Minibinder variants against a BclA C-terminal domain

The binder covered a patch of β-strands and neighbouring loops on a BclA C-terminal domain-containing protein from Bacillaceae. Aromatic and aliphatic side chains lay on this surface, with charged groups and exposed backbone alongside them. Nothing was tested at the bench, and all structures and effects on binding are model predictions.

Target sequence: MHDKEKDCKCRVVPPPPQGPPGKQGPQGPMGPQGPMGIPGIPGSALGFCEIFNISQQITTPMSGDLVMLPDLGPCEGFATTMPTNNEIMIPATGFYQITYSIDVSLGQGDMLVFRVLINGNGLSKSQSVSQSDGAGMNSSRTTVSRTMLQDLNMGDTIEVEVVNATLTGQNGYLFPVLDIIRYT

Starting binder: GTEELQIKYLAKMARAPTKEEKEEVFRGLIREAEEMYPGANPANKETLREIIRIARKALRALEA

A model of the two together, with the target as the first chain:
């Protein structure tokens, strides 16, 4: 009942604390080639890559689906393998920040669970759960995200999985983003 | 929680361009994770152990 008046206000989304301060995927006014830098990220990053979905259409997934991330955002210092398969390939063994952010549209009794996959294997600490309490007939909209430090190896593939989907109507997710930043 | 801890230290990492600065960030992360550990519930203890493992591995790699 009370949770559906405004997505960002009436739904107390625990806004995921974002990764590095000032981080936004788009490239900023960087200087000459060579020094790595993303707008809002100091020169401490050795590389970064973002994939996302720009579509405003809700995706209604089934359990076990990969989150669809067909659009390439800023991507520097990562392998030239295109991330068109909803994944980012890790270019070097090192220490990374992984962040995902996804909007969800949930009707009465709906549930969505996401997690990160590393080489197809679930990363338990990355899991998020979104669930509607069933108040009212209108879909609620909210944002879920997770940010974590992770040791990764060269050649690892990073994806986002829909672990569970219990959905009615045309509910599901939209605006998914996966960001990876290399620090060592 | 443990996600907030990670975000705090990732923000510090973003401002740590040198090897020495990165090492200090990882050392700080370990100290704070160890401080949180005794009072954490079982799920958070598991995550804190993982954070400590990752940070120690990073320190060893930086020192090599």

The 64-residue binder had three helices. The first lay along the target's Arg146 to Leu149, the second reached Ser44, Leu149 and Thr184, and the third covered Phe95 and Asp151. Each variant was compared with the parent sequence, the best design up to that point. Changes are always in the binder, and came in groups, so explanations for any single one are inferences.

E3G/Q6Y/L29V altered Glu3, which formed a salt bridge with the target's Arg146, and Gln6, which rested on Met148 and hydrogen-bonded to the Leu149 backbone. Leu29 only grazed Leu149. The predicted effect was strongly negative, and no reliable binding position emerged. Glycine cannot make the salt bridge and tends to loosen helices, which may have contributed.

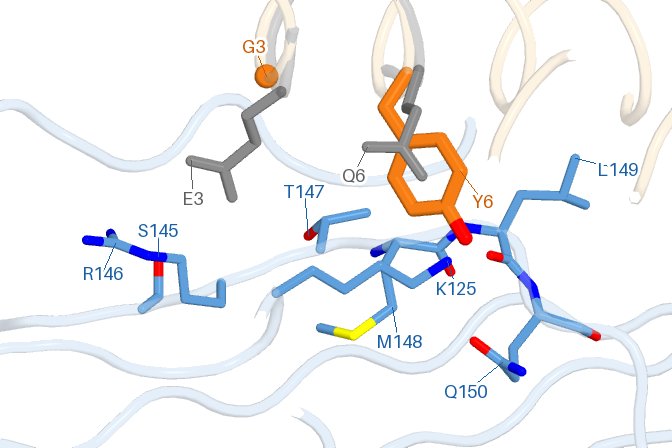
Q6Y and E3G near target Arg146 to Leu149, with old side chains gray, new ones orange and target residues blue. Throughout, dashed lines are the polar contacts of just the one model drawn; the text counts only contacts that most of the models share.

In I7T/A14E/I54L, binder Ile7 had touched the target's Pro17 and Thr147, Ala14 had made a backbone hydrogen bond to Ser44, and Ile54 had sat against Phe95, Leu149 and Asp151. A large loss was predicted, with the complex left uncertain. Glutamate may have been too big and polar for so close an approach.

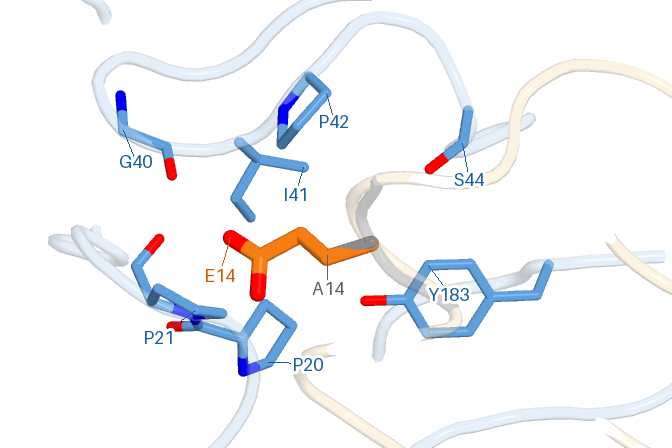
A14E beside target Pro42, Ser44 and Tyr183.

Q6E/T47D/R60E put an acid in place of Gln6, the neighbour of target Met148 and Leu149. Thr47 and Arg60 had no lasting contact with the target. This variant came out ahead in the prediction and became the parent sequence. Glu6 kept the glutamine's contacts and added a salt bridge to target Lys125, which Asp47 also brushed, while binder Phe26 eased off Leu149. Adding charge without changing shape plausibly helped.

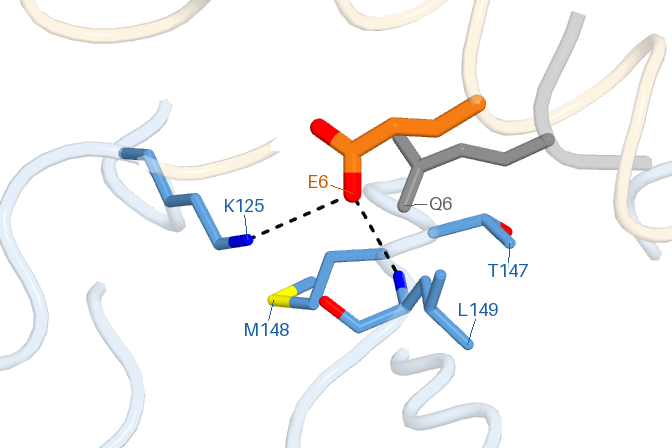
Q6E with target Lys125, Met148 and Leu149.

E6Y/I7V/K57I replaced that glutamate, shortened Ile7 on target Thr147, and removed Lys57, which lay on Phe95 and paired with Asp151. It was expected to reduce affinity sharply. The model could not place it with confidence, perhaps because salt bridges on both the first and third helices were gone.

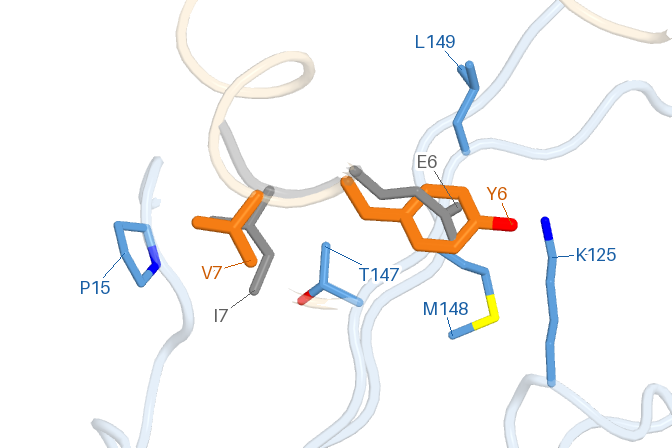
E6Y and I7V near target Lys125, Thr147 and Met148.

L10Y/M13R/A14M changed the middle of the interface. Leu10 had nestled among the target's Gln97, Met148, Leu149 and Tyr183, Met13 had leaned on Tyr183, and the backbones of Met13 and Ala14 had bonded to Ser44. The variant fell far behind in the prediction, without a dependable docking. Larger side chains probably crowded this area.

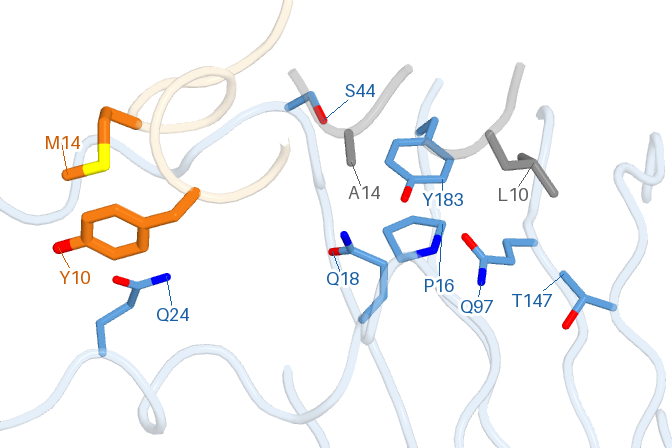
A14M and L10Y near target Ser44, Gln97 and Tyr183.

E24A/F26L/A43I involved Phe26, now only skimming target Leu149, and Glu24 and Ala43, neither in regular contact. The result was a large predicted gain, and this became the parent sequence. The binder shifted so that Leu26, Leu10 and Met13 all met target Phe95. Glu6 settled against Lys125 and Ile43 reached target Arg11, while Lys22 left Thr184. The smaller leucine may have let the helices close around the Phe95 ring, although its share was not isolated.

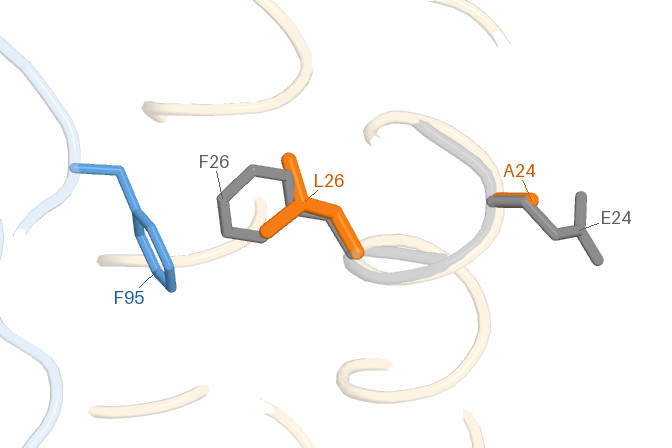
F26L and E24A, with target Phe95.

For A14S/E50K/I54A, the outgoing residues were Ala14, by target Ser44 and Tyr183; Glu50, near the like-charged Asp151; and Ile54, against Phe95 and Leu149 to Asp151. The predicted effect was heavily negative and no clear placement was found. Any benefit of reversing the charge was possibly outweighed by the hollow that alanine would leave at position 54.

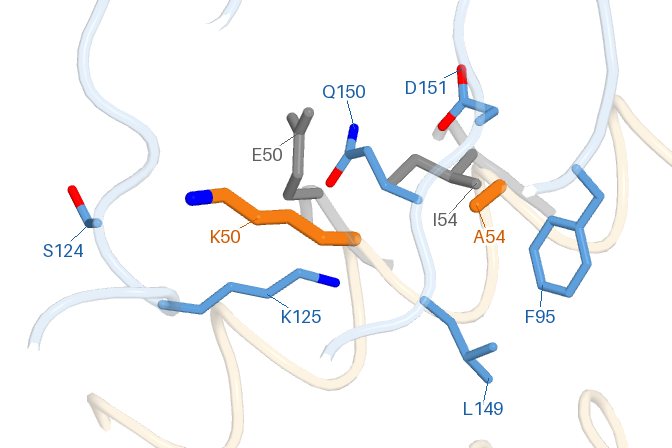
I54A and E50K near target Phe95, Leu149 and Asp151.

E6Y/A16Y/P17E exchanged Glu6, the partner of target Lys125, along with loop residues Ala16 and Pro17, both lightly touching Ser44. Predicted affinity dropped steeply, and the binding geometry was unresolved. Tyrosine could not supply the salt bridge, and losing proline may have relaxed the loop.

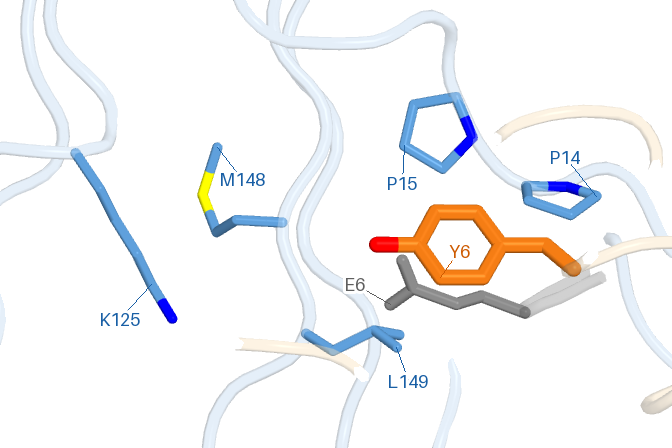
E6Y beside target Lys125, Met148 and Leu149.

E3W/E4D/A58V replaced Glu3, bound to target Arg146 and the Thr147 backbone, and Ala58, resting on Phe95. Glu4 had no consistent partner. The model predicted a large loss and offered no trustworthy complex. Tryptophan gave up the charge pair, and branched valine may have fitted poorly against the ring.

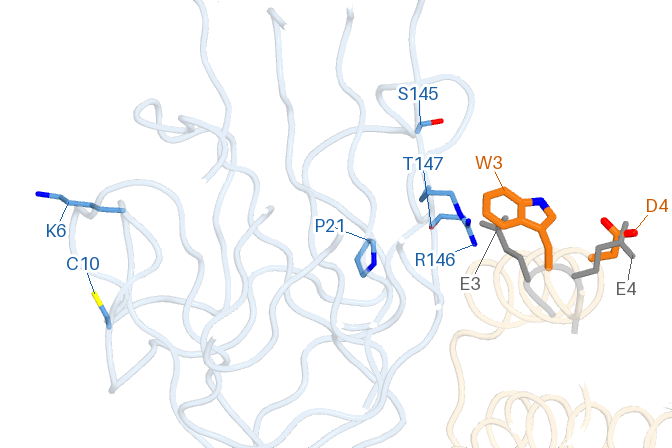
E3W and E4D near target Arg146 and Thr147.

E6Q/K22E/L26H restored glutamine opposite target Lys125. It also changed Lys22, which hydrogen-bonded to the Ser44 backbone, and Leu26 on Phe95. It came out far behind in the prediction, its position undetermined. The starting design had docked with Gln6, so the reversed charge at 22 or the polar ring at 26 probably contributed.

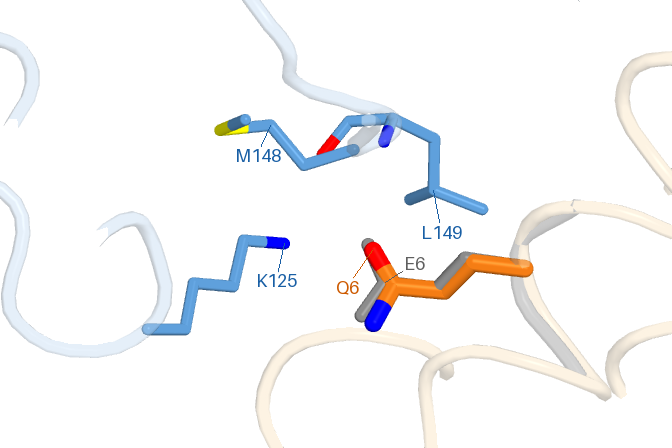
E6Q with target Lys125, Met148 and Leu149.

E3Y/R15Y/P17L changed Glu3 at target Arg146, together with Arg15 and Pro17, which made glancing contact near Ser44. This was expected to reduce affinity greatly, and no convincing arrangement appeared. The missing Glu3 salt bridge was again a candidate cause.

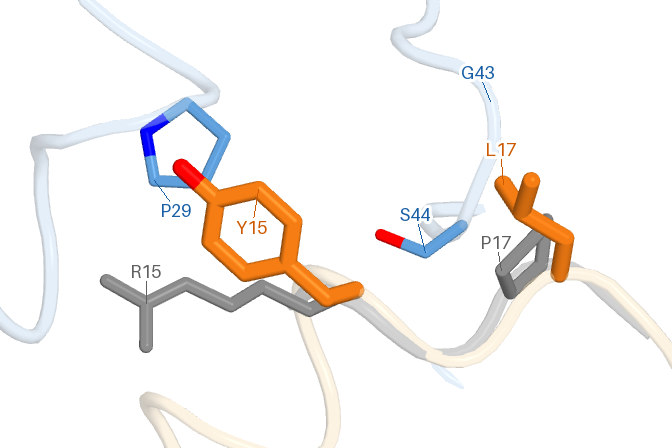
R15Y and P17L near target Gly43 and Ser44.

E50R/I54S/A58E lay wholly in the third helix, where Glu50 was close to target Asp151 and both Ile54 and Ala58 covered Phe95. A severe predicted loss followed, with no settled complex. A hydroxyl and a carboxylate would be poor cover for an aromatic ring.

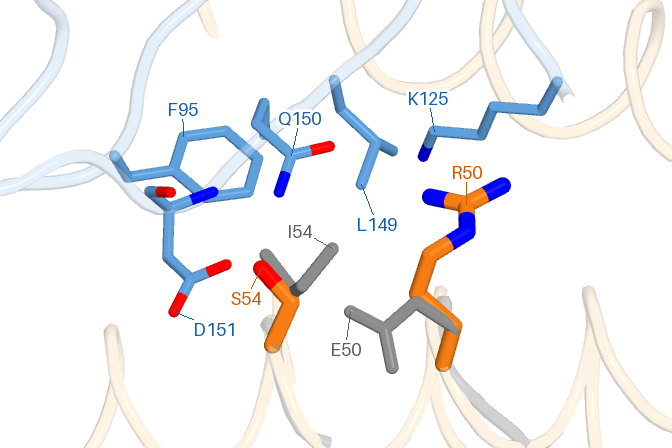
I54S and E50R near target Phe95, Leu149 and Asp151.

L10Y/I43L/E50Q altered Leu10 in its cluster of target residues around Phe95 and Leu149, Ile43 on Arg11, and Glu50 near Asp151. The predicted effect was markedly negative, and the docking was unreliable. As in the earlier L10Y variant, tyrosine may not have fitted the leucine's space.

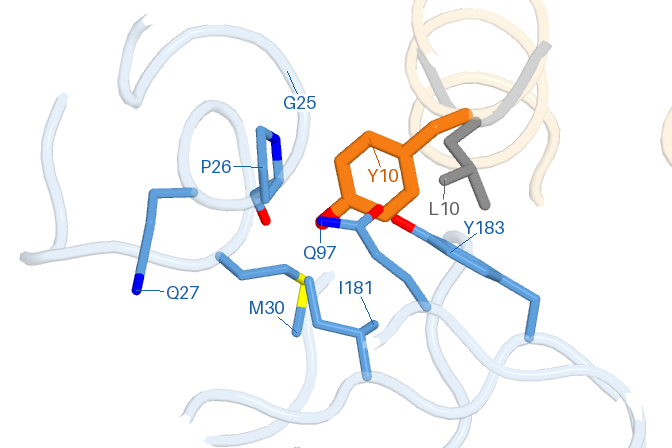
L10Y near target Gln97, Ile181 and Tyr183.

R15A/E23M/E50D concerned Arg15, at the fringe of target Ser44; Glu23, without a regular contact; and Glu50, near Asp151. It was expected to enhance affinity and was kept as the parent sequence. The binder shifted, Ala15 still brushed Ser44, and neither Met23 nor Asp50 held a contact. The shorter acid may have eased repulsion from Asp151, but no new contact explained the gain.

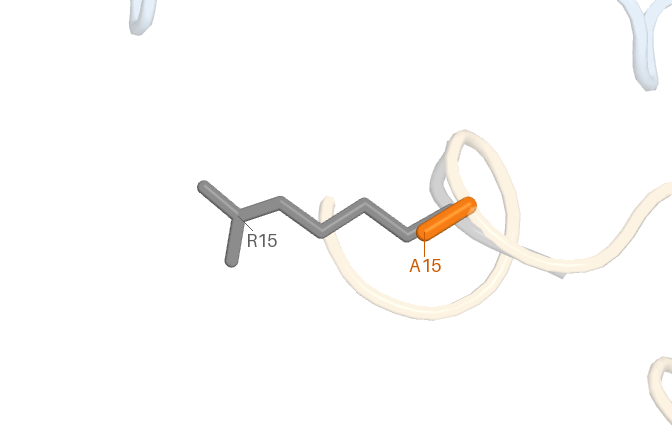
A close-up of R15A, with no target residue near enough to be drawn.

E3Q/E6V/L10V replaced the glutamates paired with target Arg146 and Lys125, and the central leucine. It finished far behind in the prediction. The binder still docked, in a shifted position. Gln3 hydrogen-bonded to Arg146 without the charge pairing, and Val6 lost both Lys125 and the bond to the Leu149 backbone. Val10 kept Gln97 and Leu149 but no longer reached Phe95, Met148 or Tyr183. Binder Ile7 and Ala14 also lost packing. A new salt bridge from Asp50 to Lys125 apparently could not offset the thinner interface.

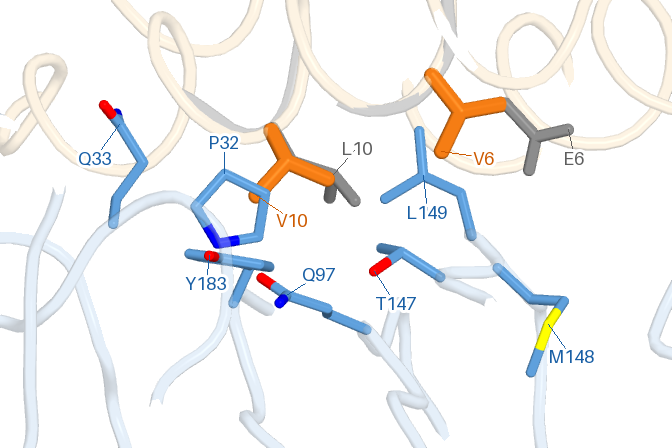
L10V and E6V near target Gln97, Met148, Leu149 and Tyr183.

L26V/I51F/R53Q changed Leu26 on target Phe95, Ile51 at the edge of Leu149, and Arg53, which formed a salt bridge with Asp151. The prediction was a large loss, with no well-defined complex. Glutamine removed the charge pair, and the other changes may have upset the packing between helices.

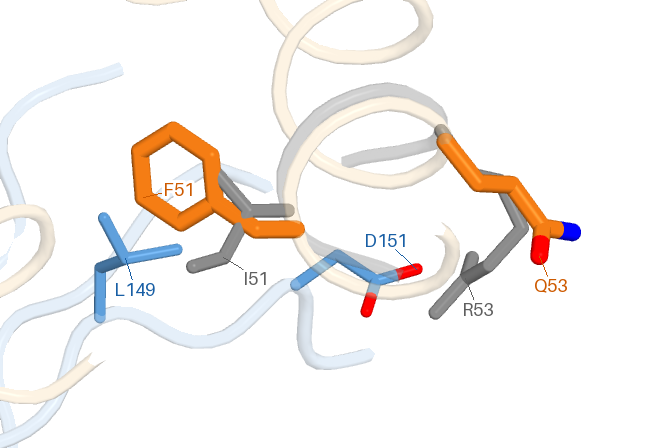
R53Q and I51F near target Leu149 and Asp151.

The best design carried Q6E/R15A/E23M/E24A/F26L/A43I/T47D/E50D/R60E. It came out far ahead of the start in the prediction, with a confidently modelled interface.

Final binder: GTEELEIKYLAKMAAAPTKEEKMAVLRGLIREAEEMYPGANPINKEDLRDIIRIARKALEALEA

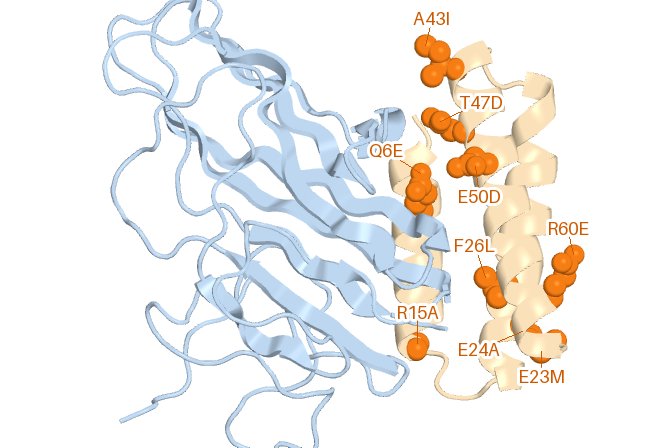
The whole final complex, with the target pale blue, the binder pale orange and side chains that differ from the start as orange spheres.

On this target, the predictions favored a closely fitted nonpolar centre over Phe95, Leu149 and Tyr183, supplied by binder Leu10, Met13, Leu26 and Ile54, with small alanines at 14 and 58. Around it they favored complementary charges: binder Glu3 for Arg146, Glu6 for Lys125, and Arg53 and Lys57 for Asp151. Hydrogen bonds to Ser44 and to the backbones of Thr147 and Leu149 completed the interface. Although no change was tested alone, the predictions argued against losing those charge pairs, putting aromatics at binder positions 3, 6 or 10, enlarging 14 or 58, shrinking 10 or 54, and placing polar groups against Phe95.